Interviewer: The target is a glutathione peroxidase from Variovorax: MTDATERPPLPDRLSTDARSPFHLPTAFEHEIGIRFNGKERLDVEEYCISEGWIKVPAGKTVDRKGHPLLLKLKGAVEVYYR

The starting binder is a nanobody, numbered sequentially like the target: QVQLQESGGGLVQAGGSLRLSCAASGRTDYVKYVGWFRQAPGKEREFVAAIRTDYGNTKYVDSVKGRFTISRDNSKNTVYLEMNSLKPEDTAVYYCGAAYPTIAFEIREEVIVYWGQGTQVTVSS

Co-folded model of the target and the binder:
């Protein structure tokens, strides 16, 4: 049985939205770092390595349901465990 | 859209204990990161501890490790900071702050979107 201390490979795409098919709870048991175009980002809510983008909040603005409005930024995505 | 209310502060002798509460109300289902920060007189506000309320991961500033414990009760939308072995250096106004979830669990003041009004903790020698 694999437990939480064994770190799975980080997926190509990962979302913090629990309703997303790209939400992987076991990944969030670990500390994850992200670089975008060589710079560390702390505000990433979803990434995709193969398509080369991240989704980040557009400031503190929210939609009608209270979800942050997200910007998709195209570029080089690197992810790693800390 | 989210209101945060701290409680549990007060005056305590060195070596004593306090438990702070941060109760959240409003549209709380979209804020999953809660952190405690503190500001002593004449100093900048500093990070103390944070919890990821969806998965339970925690972080602490080194100076409080082993003495402070952050925890959650999601049924009450409340985060607690249990402070033990208190020192005069812990004297400050303690604020809770909340943020949206991100892939990286690193809580800094600039990502906080909702703040409480603060609760005073005073530790006398």
């Amino acid at each position: 049985m694999t437990d939480a201390t064994e770190r799975p490979p980080l997926p190509d795409r990962l979302s913090t939205d629990a309703r997303s098919p790209f939400h992987l709870p076991t990944a969030f048991e670990h500390e994850i770092g992200i670089r975008f175009n060589g710079k560390e980002r702390l505000d990433v809510e979803e990434y995709c390595i193969s398509e080369g983008w991240i989704k980040v909040p557009a400031g503190k603005t929210v939609d009608r349901k209270g979800h942050p409005l997200l910007l998709k930024l195209k570029g080089a995505v690197e992810v790693y465990y800390r | 859209q989210v209101q945060l209310q701290e409680s549990g502060g007060g005056l305590v002798q060195a070596g004593g204990s306090l438990r702070l509460s941060c109760a959240a109300s409003g549209r709380t289902d979209y804020v999953k990161y809660v952190g405690w920060f503190r500001q002593a007189p004449g100093k900048e506000r500093e990070f103390v501890a944070a919890i990821r309320t969806d998965y339970g991961n925690t972080k602490y500033v080194d100076s409080v490790k082993g003495r402070f414990t952050i925890s959650r009760d999601n049924s009450k939308n409340t985060v607690y900071l249990e402070m033990n072995s208190l020192k005069p250096e812990d004297t400050a106004v303690y604020y809770c702050g909340a943020a949206y979830p991100t892939i990286a669990f690193e809580i800094r003041e600039e990502v906080i979107v909702y703040w409480g009004q603060g609760t005073q903790v005073t530790v006398s020698s």

How does it sit?

Designer: Its CDR3 loop sets I103 among target L14, F28, I32, I34, V44 and Y47. CDR1 meets target K65 to H67, while CDR2 lies against the helix bearing P25 and F28. All structures and outcomes here are model predictions, so experiments could disagree. Each candidate is compared with the template, the best design so far.

Interviewer: Binder Y30 lies against target K65, G66 and H67, hydrogen-bonding to H67. How should Y30W rank in predicted binding?

Designer: About level with the template, which stays. Tryptophan covers the same residues and bonds to the K65 backbone instead, apparently an even trade.

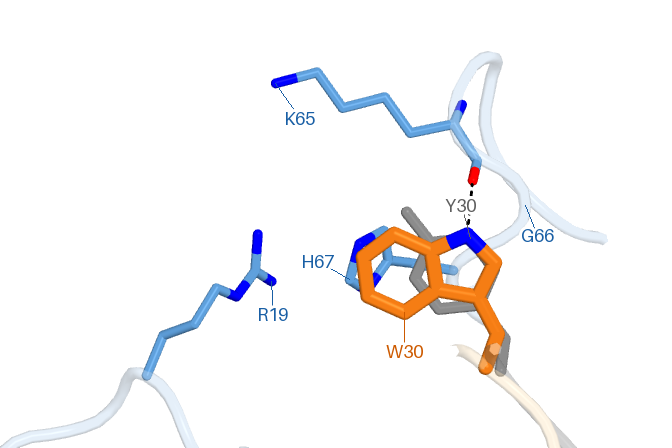
Y30W near target K65, G66 and H67, with the old side chain gray, the new one orange and target residues blue. Dashes in these pictures mark polar contacts in a single prediction; the text follows the consensus of the predictions, so the two can differ.

Interviewer: Binder Y33, in CDR1, has no steady target contact. What's the verdict on Y33R?

Designer: Favourable: predicted binding improves, and this becomes the template. Arginine makes no steady contact either, but binder F105 gains a backbone hydrogen bond with target I32. The benefit may be indirect, through CDR3.

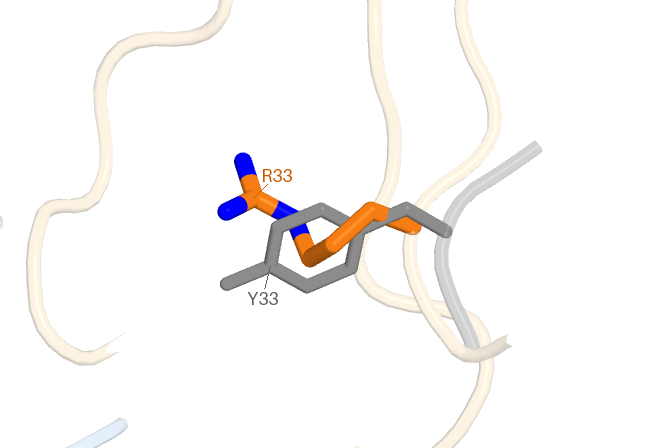
Y33R, with no target residue close enough to draw.

Interviewer: Binder V113, in CDR3, rests on target K60. Could V113F weaken the interaction?

Designer: Yes, the prediction is weaker. Phenylalanine still meets K60, but F105's new bond goes and binder I103 loses packing against target V44. The larger ring may displace the loop.

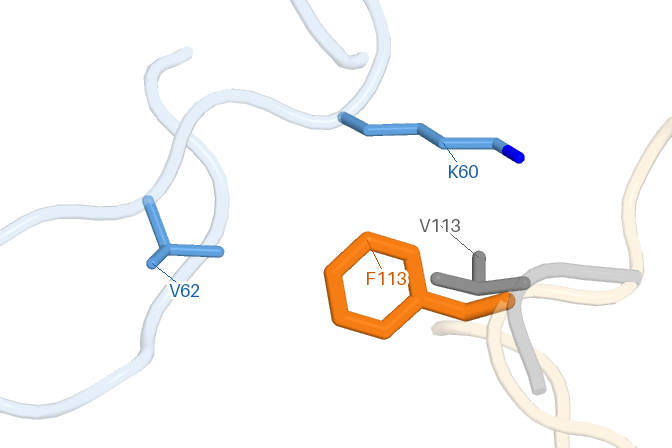
V113F beside target K60 and V62.

Interviewer: Binder T102 touches target D43. Would swapping in T102S be an upgrade?

Designer: Yes, a predicted upgrade, and it's carried forward. Serine keeps that contact and hydrogen-bonds to the backbone of target L42 and V44, while binder R33 now bonds to the L42 backbone too. Shedding a methyl group probably lets the loop settle closer.

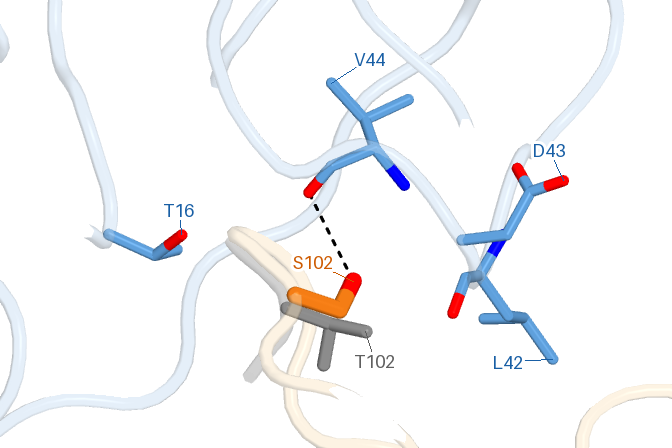
T102S with target T16, L42, D43 and V44.

Interviewer: Binder E106 leans on target L42, near the like-charged E31 and E40. Briefly, how does E106V change binding?

Designer: It erodes predicted binding. Valine keeps the L42 contact and removes the apparent repulsion, so the contacts don't explain the loss.

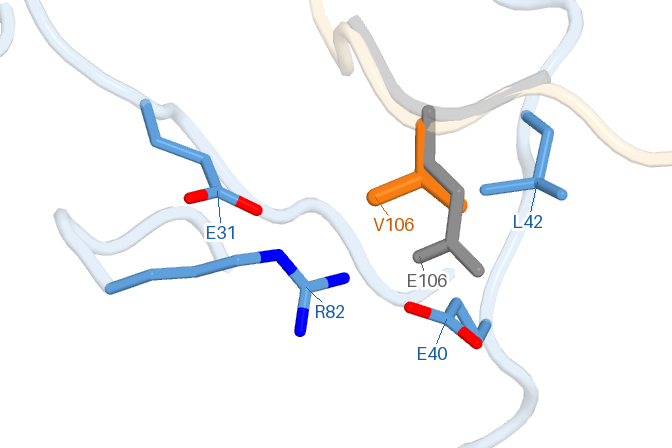
E106V among target E31, E40, L42 and R82.

Interviewer: The backbone of binder I112 hydrogen-bonds to target K60. Does I112H reduce affinity?

Designer: Yes, computed affinity decreases. Histidine has no steady target contact. Since the lost bond came from the backbone, isoleucine's side chain may help hold this stretch in position.

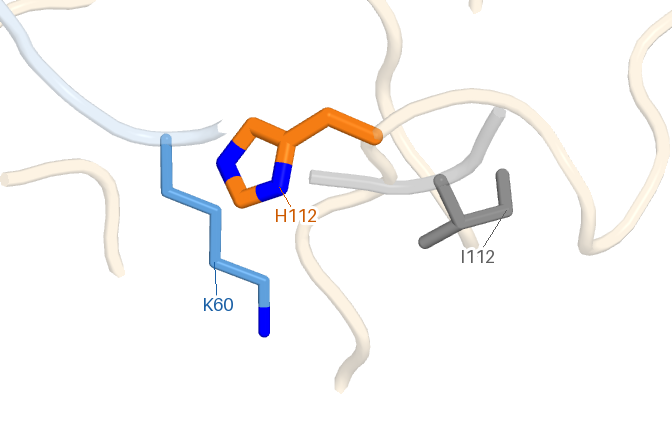
I112H near target K60.

Interviewer: Binder Y30 now hydrogen-bonds to target E45 and sits against H67 and P68. Where should Y30R rank?

Designer: Roughly level in predicted binding, so tyrosine stays. Arginine forms a salt bridge with E45 and keeps touching H67 and P68, seemingly replacing one adequate arrangement with another.

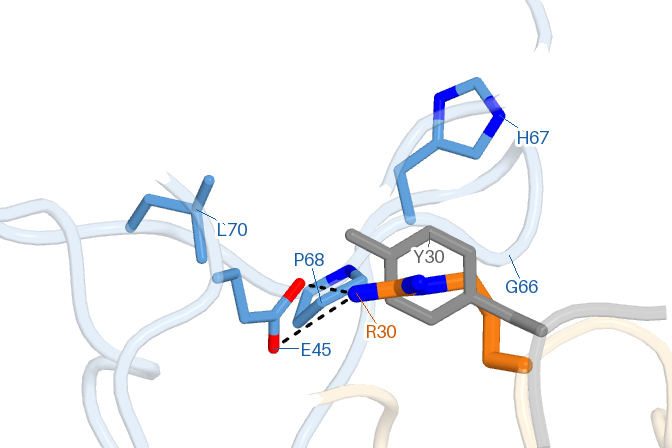
Y30R with target E45, H67 and P68.

Interviewer: Binder R33 bonds to the target's L42 backbone. What's the verdict on R33L?

Designer: Strongly unfavourable, with far weaker predicted binding. Leucine's side chain cannot donate a hydrogen bond and makes no steady contact. Binder S102 also loses its bond to target V44, suggesting that arginine supports the neighbouring loop.

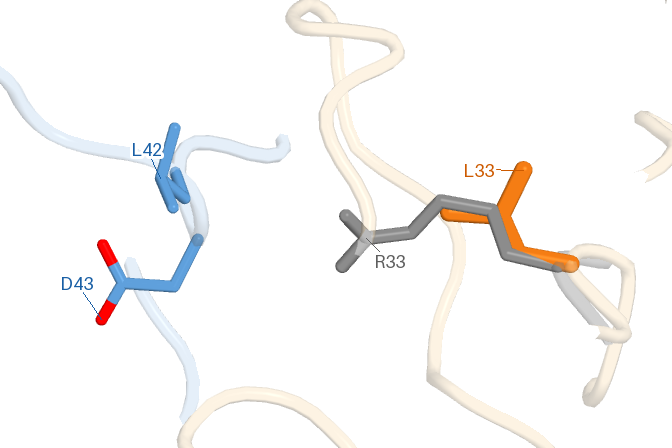
R33L near target L42 and D43.

Interviewer: Binder V111 touches target L42. Could V111M weaken the interaction?

Designer: Yes, it's expected to. Methionine still touches L42, but distant contacts shuffle, and binder N57 loses a bond to the target's E29 backbone. Perhaps the longer chain shifts the fit.

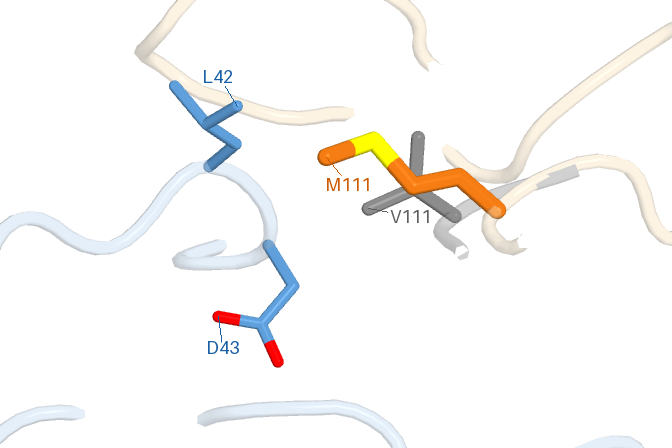
V111M beside target L42 and D43.

Interviewer: Back at binder Y30, with its bond to target E45, would Y30F be an upgrade?

Designer: No, more of a wash in the predictions. Phenylalanine gives up E45 but lies against target G66, H67 and P68. Covering that loop seems to matter more than any particular polar bond.

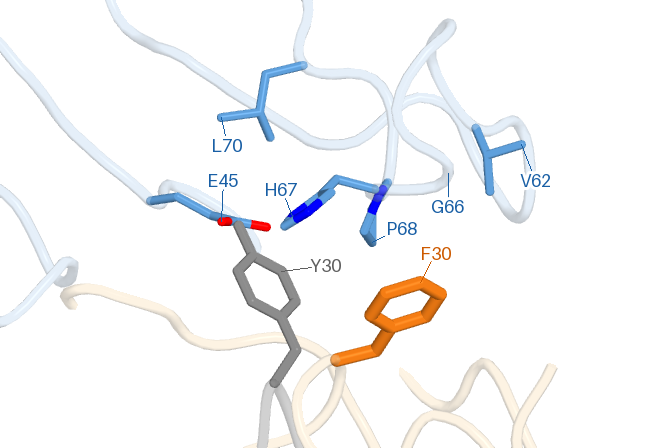
Y30F with target E45, G66, H67 and P68.

Interviewer: Binder T53 and I107 lack steady target contacts, and A104 touches target L42. Binder Y100 meets target P57, V62 and P68 and bonds to the K60 backbone. How do T53W, Y100F, A104S and I107L together change binding?

Designer: They boost predicted binding, and all enter the template. F100 trades the hydrogen bond for packing against K60, keeping its other neighbours, a largely nonpolar patch that plausibly suits it. S104 only grazes the target, while W53 and L107 make no steady contact. Binder I103 gains target S15 and I34. No single substitution can take the credit.

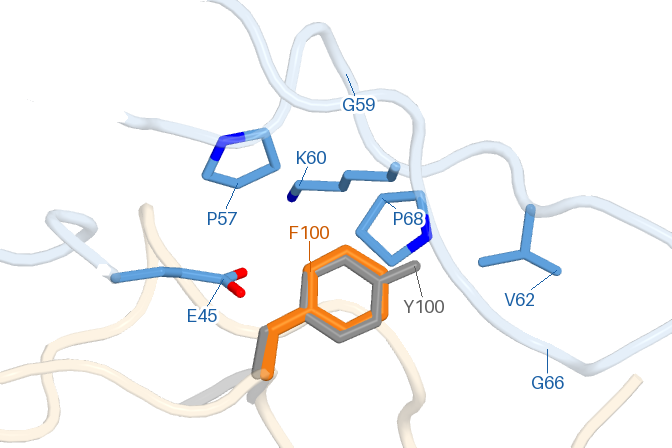
Y100F with target P57, K60, V62 and P68.

Interviewer: Binder I112 still has its backbone bond to target K60. Does I112V reduce affinity?

Designer: No, computed affinity seems steady, and isoleucine stays. Valine preserves the bond that histidine lost, perhaps because it shares isoleucine's branched, nonpolar shape.

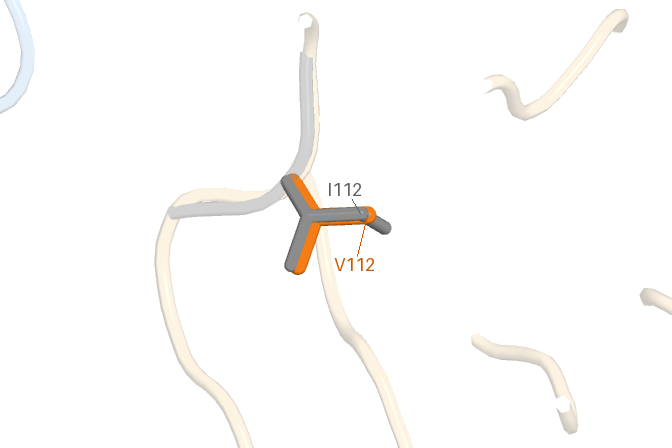
I112V, with no target residue close enough to draw.

Interviewer: Binder V113 still rests on target K60. How should V113F rank against this newer template?

Designer: Below it in predicted binding. The ring adds target P57 and G59, but binder Y30 loses target E45 and P68. As before, extra bulk here seems to disturb contacts elsewhere.

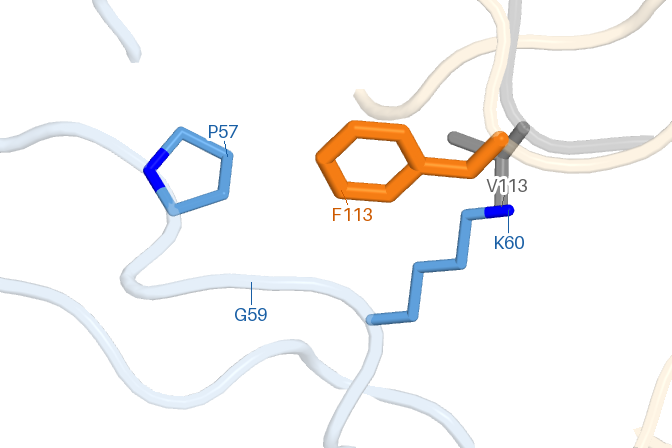
V113F with target P57, G59 and K60.

Interviewer: Binder Y55 hydrogen-bonds to target H23 and lies on P25 and F28. What's the verdict on Y55F?

Designer: Neutral. Predicted binding is about unchanged, so the template stands. The bond disappears while the ring contacts remain, suggesting the hydroxyl adds little.

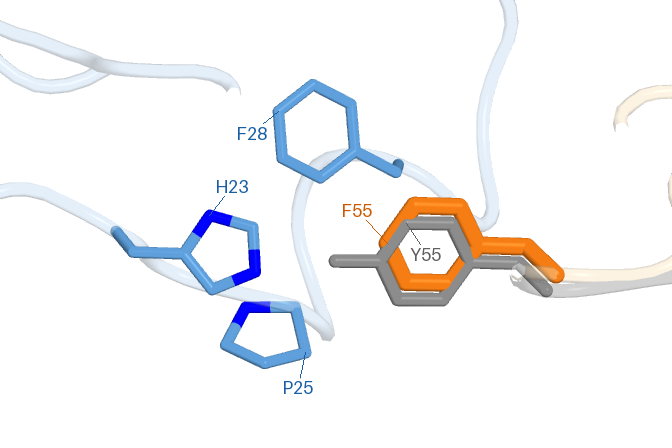
Y55F with target H23, P25 and F28.

Interviewer: Binder R33, N57 and S102 bond to the target backbone, at L42, at F28, and at L42 and V44 respectively. Binder Y55 contacts target H23, P25 and F28. Could R33L, Y55R, N57L and S102N together weaken the interaction?

Designer: Yes, predicted binding is far weaker. L33 and L57 lose their bonds, and N102 keeps L42 but drops V44. R55 gains a salt bridge with target E29 but leaves H23 and F28. R33L was very costly alone and could account for much of this, so the others can't be judged separately.

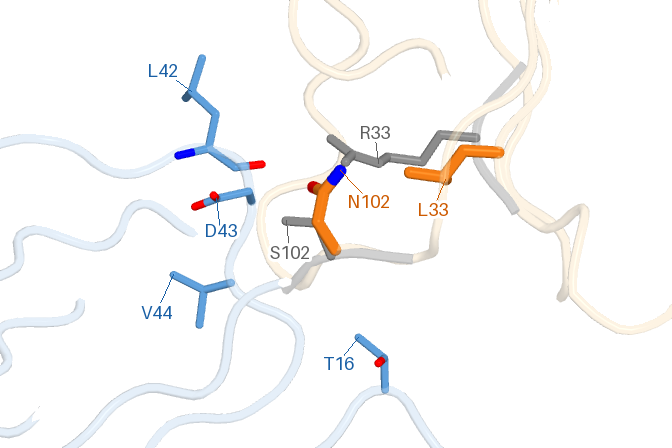
S102N and R33L with target T16, L42, D43 and V44.

Interviewer: Binder S104 only brushes target I32, R41 and L42. Would S104V be an upgrade?

Designer: No, it's predicted to be a wash, and serine stays. Valine nestles against target G33, I34 and L42, but added contact here apparently brings little.

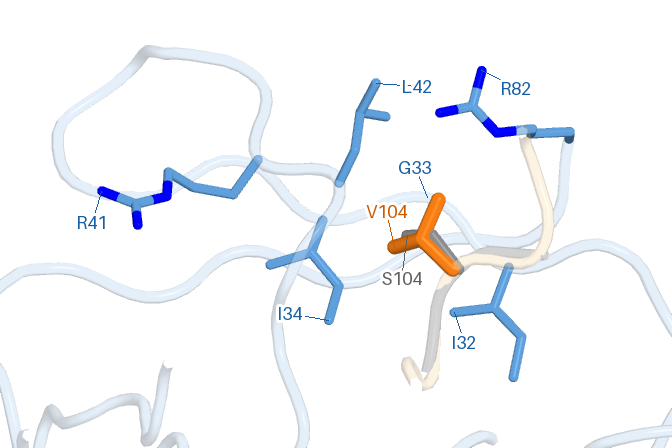
S104V with target G33, I34 and L42.

Interviewer: Which design is best overall?

Designer: The one carrying Y33R, T53W, Y100F, T102S, A104S and I107L, predicted to bind far better than the start, with a confidently modelled interface: QVQLQESGGGLVQAGGSLRLSCAASGRTDYVKRVGWFRQAPGKEREFVAAIRWDYGNTKYVDSVKGRFTISRDNSKNTVYLEMNSLKPEDTAVYYCGAAFPSISFELREEVIVYWGQGTQVTVSS

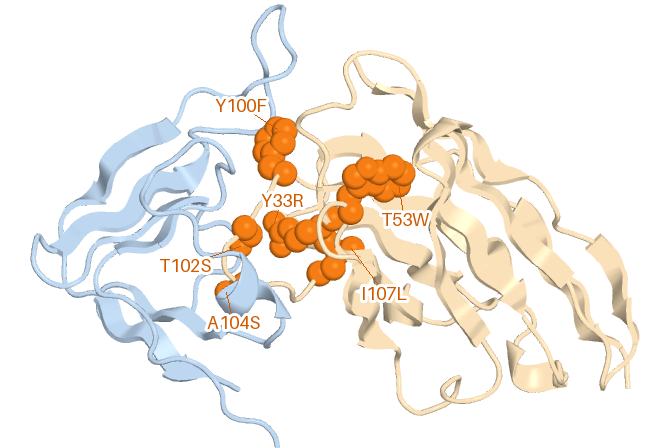
The final complex, target pale blue and binder pale orange, with side chains that differ from the start as orange spheres.

Interviewer: What does this target want from a binder?

Designer: The predictions favor arginine at binder position 33 and a small hydroxyl side chain at 102, bonding to the target backbone around L42 and V44. Beside them, binder I103 fills the hydrophobic patch, though it is never varied. Aromatic rings suit binder 55, against target P25 and F28, and binder 100, against target P57, V62 and P68. Binder 30 accepts aromatics or arginine, and 104 serine or valine.

They also favor keeping binder E106 despite its acidic surroundings; in the final model it pairs with target R82. At binder 111 to 113, they favor compact, branched nonpolar residues. The substitutions to avoid are methionine at 111, histidine at 112, phenylalanine at 113, valine at 106 and, above all, leucine at 33.